# A minibinder interface with a putative Se/S carrier protein

The target is a putative Se/S carrier protein-like domain-containing protein from a Syntrophomonadaceae bacterium, and the sequence used may represent a single domain. Its binding site combines a helix face, a hydrophobic patch of strand residues and an adjoining loop.

Target sequence: MNSNLMNIRNYGIITFGSTSYALKAEKIMKRMEKTFMVIPTPREISASCGLAIKLETGLLDEYLQILAREKVSVEEVYRIEEEGRKKILHKVILDSN

Starting minibinder, 86 residues: SNYTVEEIMKLLDKLEEEYKNSGNSKAVKIIRELKKLAEKLKKVPKEEYSKYKEEIYTKLEKAFEYAGKSDELEELFYAFVEVLRQ

Co-folded model of the target and the binder:
């Protein structure tokens, strides 16, 4: 269980265009023993797939490089800050090259 | 692990009754399909759980679509995530 990730208030979210891509990402990250959670895509994010992965914000670049190398297409990337009931979403602009 | 397949079955029974009482027939159908999948998990070794992941998650997505996101449905999602993690 990833109990630390369940309770953090500052985190990254990666969304996917399909359930198949989300599950491929899960398999890759699990195989590489990376820390993450599979979560339902937050209500504040409109996405094609209802599954996303949650991770510590500082690991976003590393995870995105892994997914790109493994040819897993991501849809959108967010940094989220929670303050009480409030969520502040910062969409991360991906470098296409 | 904080969740077992038996605890998932209890959540599914509760959600089925809630959706039946609200007349949400599409959500009821999806919950019943998830119950069938959970029954299969009870009968196979944990090493075979990965075979069911995509179907389970696809049905959970449909449940969110048909019933909206609620605390109980999110709890069900996280319970499946925990049980299927291995």

Initially, the binder's third helix meets target T19, S20, L23 and E26 and extends past G50 and L51. Its fourth helix covers the target's hydrophobic M37–P40 stretch, while binder K69 and E74 engage R43 in the target loop. All structures here come from models, and all effects on binding are computed from them rather than measured. Each trial modifies the baseline, the best design so far, and is compared with it.

## The hydrophobic patch and its borders

Trial 1 makes the substitution F77M in the fourth helix, and the modelled interface improves. The phenylalanine lies against target V38, I39, P40 and L51, whereas methionine meets G50 and L51 in a shifted pose. Binder V81 gains contact with target P40, and binder R85 hydrogen-bonds to the target V38 backbone, although hydrogen bonds to target S20 and G50 are lost. The flexible side chain may let the helix settle more favorably. M77 enters the baseline.

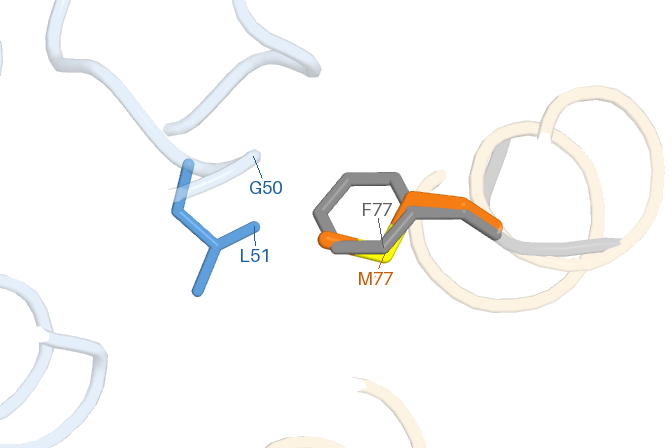
F77M near target G50 and L51, with the old binder superimposed on the new pose, the old side chain in gray, the new one in orange and target residues in blue. Only one of the repeated predictions is pictured each time, with dashes for its possible hydrogen bonds; the discussion ignores those that don't recur across predictions.

In trial 2, F64R in the third helix leaves predicted affinity essentially unchanged. In the shifted pose F64 has no persistent partner. Arginine reaches target G50, but this contact brings no evident benefit, and the baseline keeps F64.

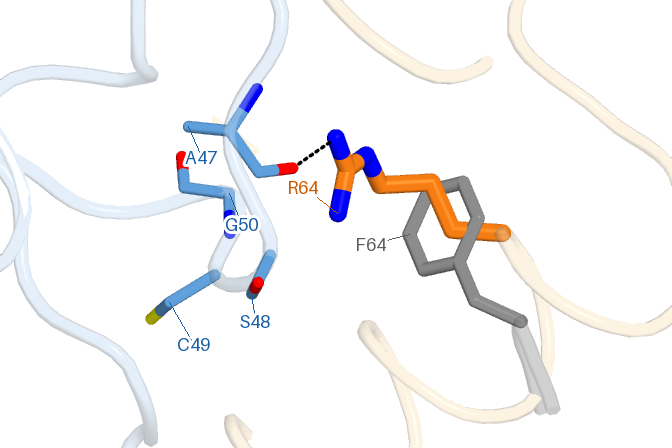
F64R beside target A47, S48, C49 and G50.

Trial 3 combines Y57H, F64R and V81I, and the result is expected to be a stronger binder. H57 keeps the tyrosine's contact with target L51 but gives up L23, and R64 again reaches target G50. Isoleucine, one carbon larger than valine, adds target V38 and L51 to the existing contacts with I39 and P40. Binder E54 and E61 also recover their hydrogen bonds to target S20 and G50. Fuller hydrophobic packing is a plausible cause, but the effect of V81I is not isolated. All three substitutions are carried forward.

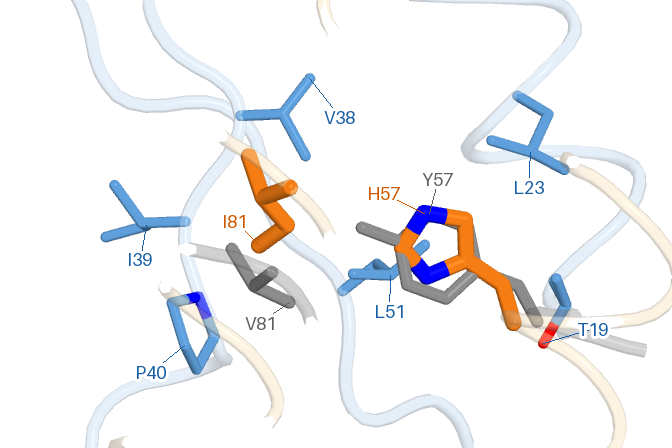
V81I and Y57H with target T19, L23, V38, I39, P40 and L51.

With K53Y, D71Y and E74M in trial 4, the modelled interface deteriorates sharply. In the baseline, K53 forms a salt bridge with target E26, and D71 and E74 both pair with target R43. The variant cannot be placed reliably, so its contacts are unknown. Losing these charge pairs together, or accommodating bulky rings, could be responsible. The baseline is retained.

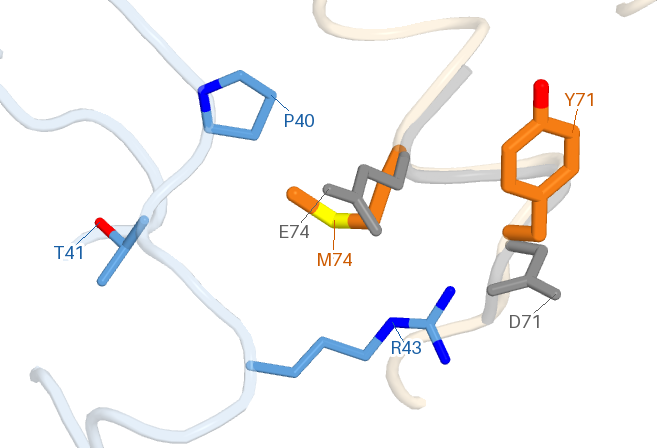
E74M and D71Y near target P40, T41 and R43, with the variant overlaid on the earlier design's pose.

Trial 5 introduces Y78W in the fourth helix, which is predicted to be advantageous. Tyrosine contacts target I39 and P40; tryptophan keeps both and extends to M6 and M37. Its larger ring probably buries more of this nonpolar surface. W78 joins the baseline.

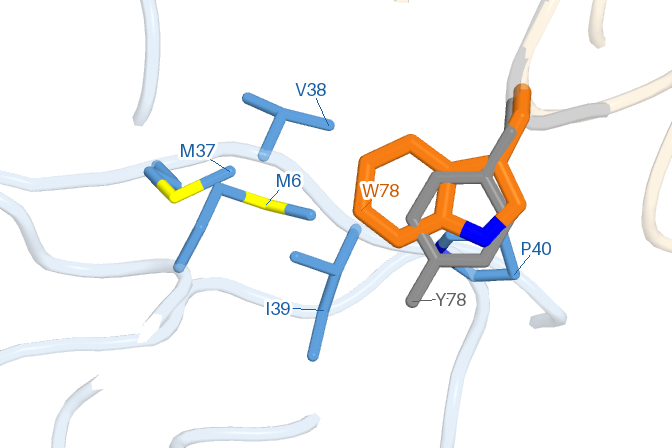
Y78W with target M6 and the M37–P40 stretch.

## The polar rim

Trial 6 places K69Y in the loop between the third and fourth helices, and predicted affinity is lower. Lysine rests against target R43 and hydrogen-bonds to the backbone of R43 and I45. Tyrosine preserves only the packing, which suggests that the flexible amine is better suited to the target loop's carbonyl oxygens. K69 stays.

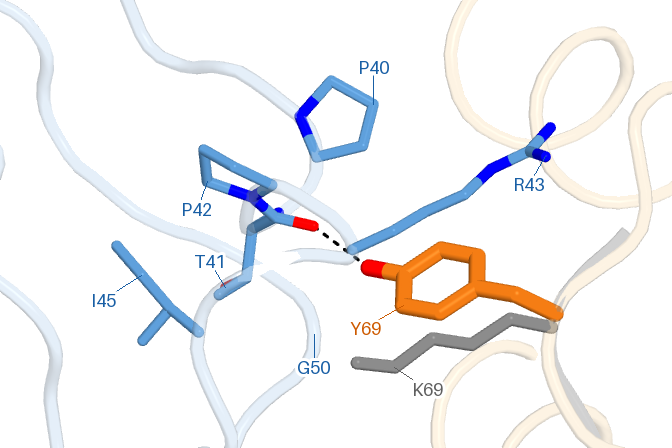
K69Y beside target P40, T41, P42, R43, I45 and G50.

R85Q, near the binder's C terminus, is predicted to be tolerated in trial 7, with no clear gain. The backbones of binder residues 85 and 86 both lose their hydrogen bonds to target K30, so these terminal contacts appear to contribute little. The substitution is not adopted.

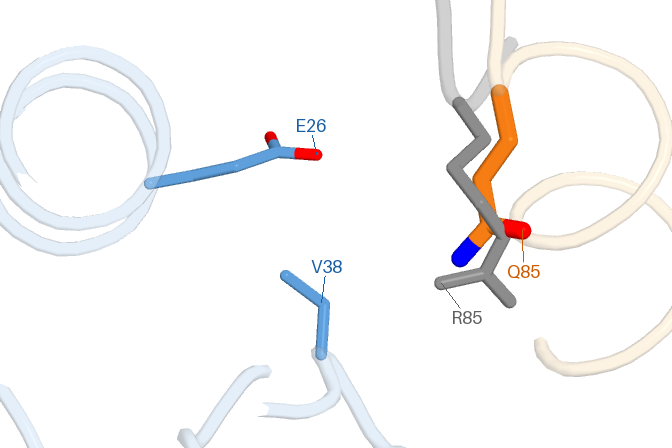
R85Q with target E26 and V38.

In trial 8, E54D in the third helix gives what is expected to be a weaker binder. Aspartate still touches target L23 but lacks the glutamate's hydrogen bond to S20. Since the charge is the same, shorter reach is the likely problem. The baseline keeps E54.

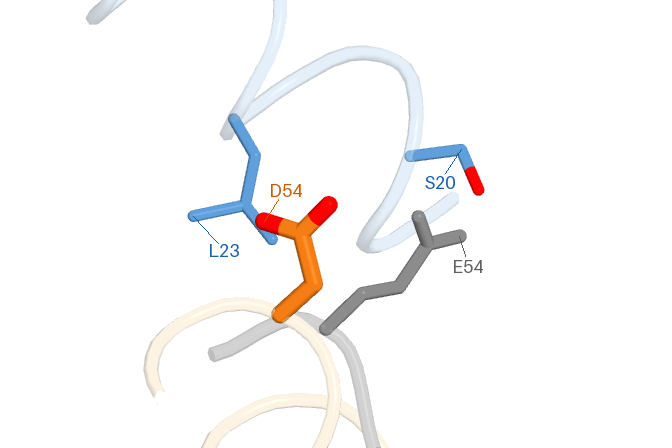
E54D beside target S20 and L23.

Trial 9 tests D71M in the fourth helix, and the modelled interface is about as favorable as before. The salt bridge to target R43 disappears, and methionine finds no lasting contact. This charge pair seems dispensable on its own, as salt bridges open to water often are. The baseline is unchanged.

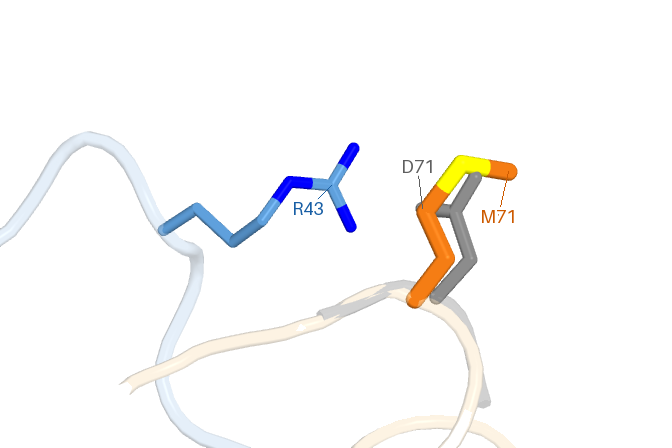
D71M and target R43.

## The strand surface and the third-helix contacts

Predicted affinity is far lower in trial 10, which makes the substitution I81K. Isoleucine sits among target V38, I39, P40 and L51, while the lysine variant has no dependable binding geometry. Burying a charge among these nonpolar side chains would probably be costly. I81 remains.

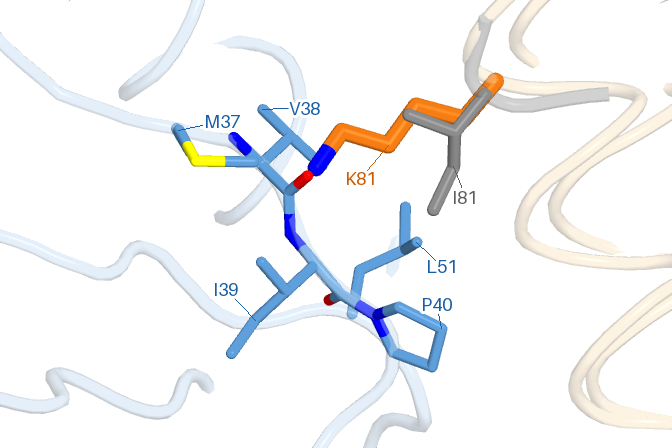
I81K with target M37–P40 and L51, the variant superimposed on the earlier design's pose.

Trial 11 brings together E54Q, E61A and S70H, and the modelled interface deteriorates. Q54 preserves the contacts with target S20 and L23, and binder residue 70 only grazes target R43 in either form. A61 loses the glutamate's packing against target C49 and its hydrogen bond to the G50 backbone, although binder R64 gains a bond to the target T41 backbone. The loss at position 61 is the most visible explanation, but it is not tested alone. None of the substitutions is kept.

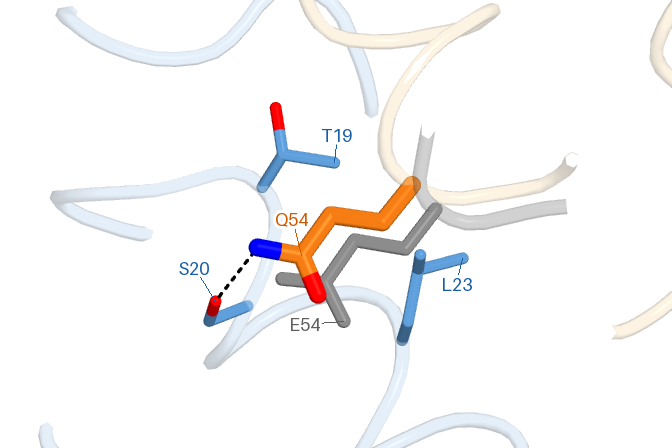
E54Q near target T19, S20 and L23.

For E61N in trial 12, predicted affinity is higher. Asparagine retains the contact with target C49 and the hydrogen bond to the G50 backbone, and adds a bond to the S48 backbone. Unlike a carboxylate, its amide can donate as well as accept hydrogen bonds, which may better match this loop. N61 becomes part of the baseline.

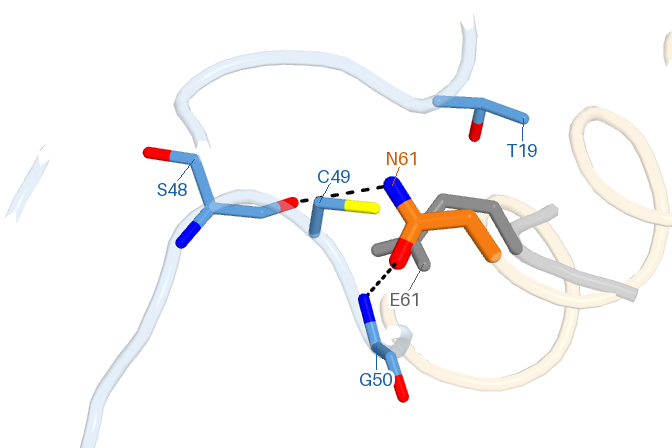
E61N with target T19, S48, C49 and G50.

The combination of E54D, T58S and Q86N in trial 13 is predicted to be damaging. D54 loses both packing and hydrogen bonding with target S20. Binder residue 58 remains at the fringe of target T19, and N86 hydrogen-bonds to target K30 in place of the earlier backbone bond. Binder H57 and N61 gain some packing on the target helix, apparently too little to compensate. The result agrees with that of E54D alone, though the other substitutions may contribute. The baseline stands.

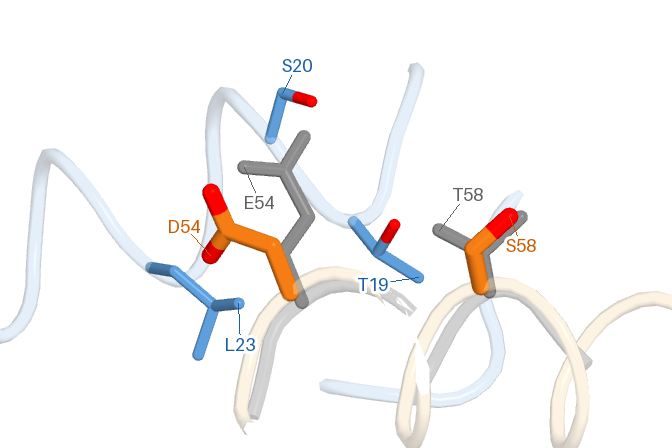
E54D and T58S beside target T19, S20 and L23.

Trial 14 applies R64A, D71A and I81K, and the variant is expected to be a much weaker binder. In the baseline, R64 touches target G50 and hydrogen-bonds to the A47 backbone, D71 pairs with target R43, and I81 occupies the hydrophobic patch. No reliable pose emerges after their replacement. I81K did similar harm alone and could account for the result, leaving the cost of the alanines unresolved. The variant is discarded.

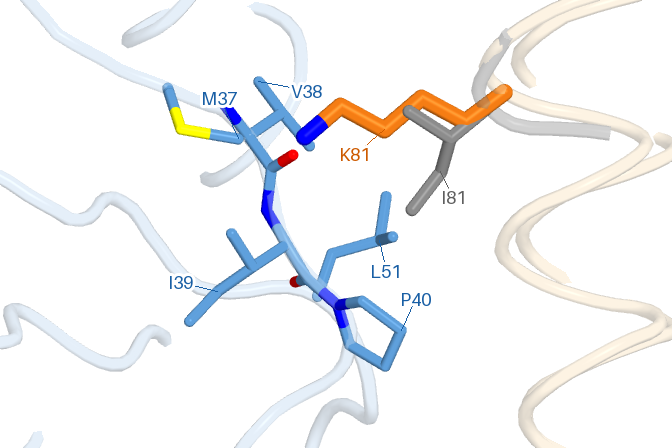
I81K near target M37–P40 and L51, with the variant placed on the earlier design's pose.

In trial 15, I81F is predicted to be severely damaging. Phenylalanine touches target V38, I39, P40 and L51 just as isoleucine does, so the local contacts do not explain the drop. Elsewhere, binder E54 and N61 lose packing against target S20 and C49, respectively, hinting that the larger ring disturbs how the binder sits. Isoleucine is retained.

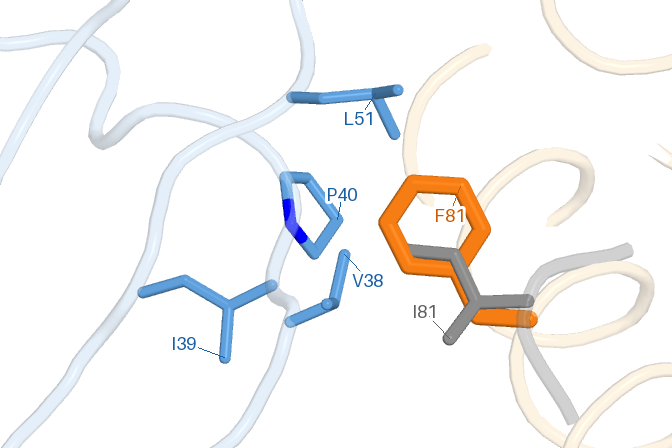
I81F among target V38, I39, P40 and L51.

Trial 16 makes N61L, and the modelled interface deteriorates markedly. Leucine still meets target C49, but its side chain cannot hydrogen-bond to the S48 and G50 backbone. Binder R64 and K69 also lose contacts with target G50 and I45, respectively, while the binder S70 backbone gains a bond to target R43. Because leucine and asparagine are similar in shape, polarity appears to be what matters here. The baseline keeps N61.

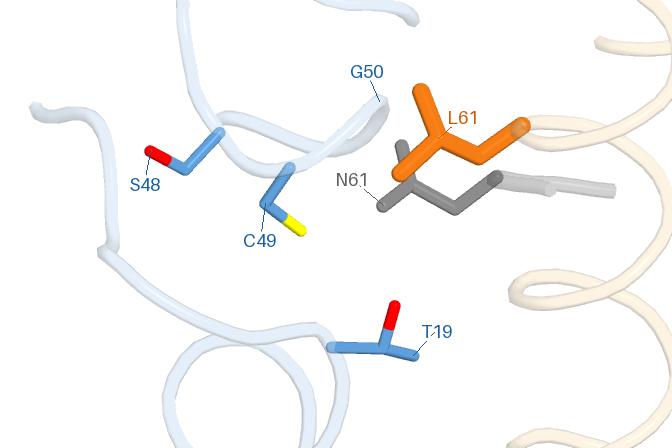
N61L beside target T19, S48, C49 and G50.

## The interface as a whole

The best design is the baseline established in trial 12, carrying Y57H, E61N, F64R, F77M, Y78W and V81I. Its predicted affinity is far higher than that of the starting design, and its interface is modelled with confidence.

Final sequence: SNYTVEEIMKLLDKLEEEYKNSGNSKAVKIIRELKKLAEKLKKVPKEEYSKYKEEIHTKLNKAREYAGKSDELEELMWAFIEVLRQ

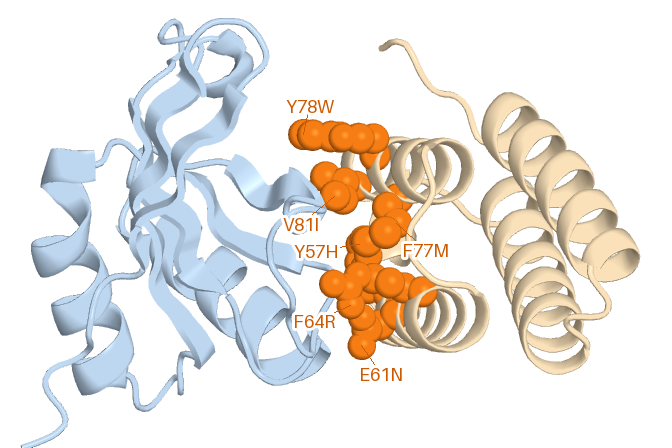
The final complex, with the target in pale blue, the binder in pale orange and side chains that differ from the start as orange spheres.

The predictions favor a closely fitted hydrophobic face over target M37–P40 and L51: flexible methionine at binder position 77, a broad tryptophan ring at 78 and a medium-sized branched side chain, isoleucine, at 81. Around it they favor polar groups with suitable reach. These are a short amide at binder position 61 for the target S48 and G50 backbone, lysine at 69 for the target R43 and I45 backbone, and a side chain as long as glutamate at 54 for target S20. Binder H57 and R64 are compatible with this arrangement, without evidence of individual benefit, and positions 71 and 85 each tolerate the single substitution tried. The predictions argue against a charge or an aromatic ring at 81, a nonpolar residue at 61, a shortened side chain at 54, tyrosine at 69, and replacing the charges at 53, 71 and 74 together with bulky neutral residues.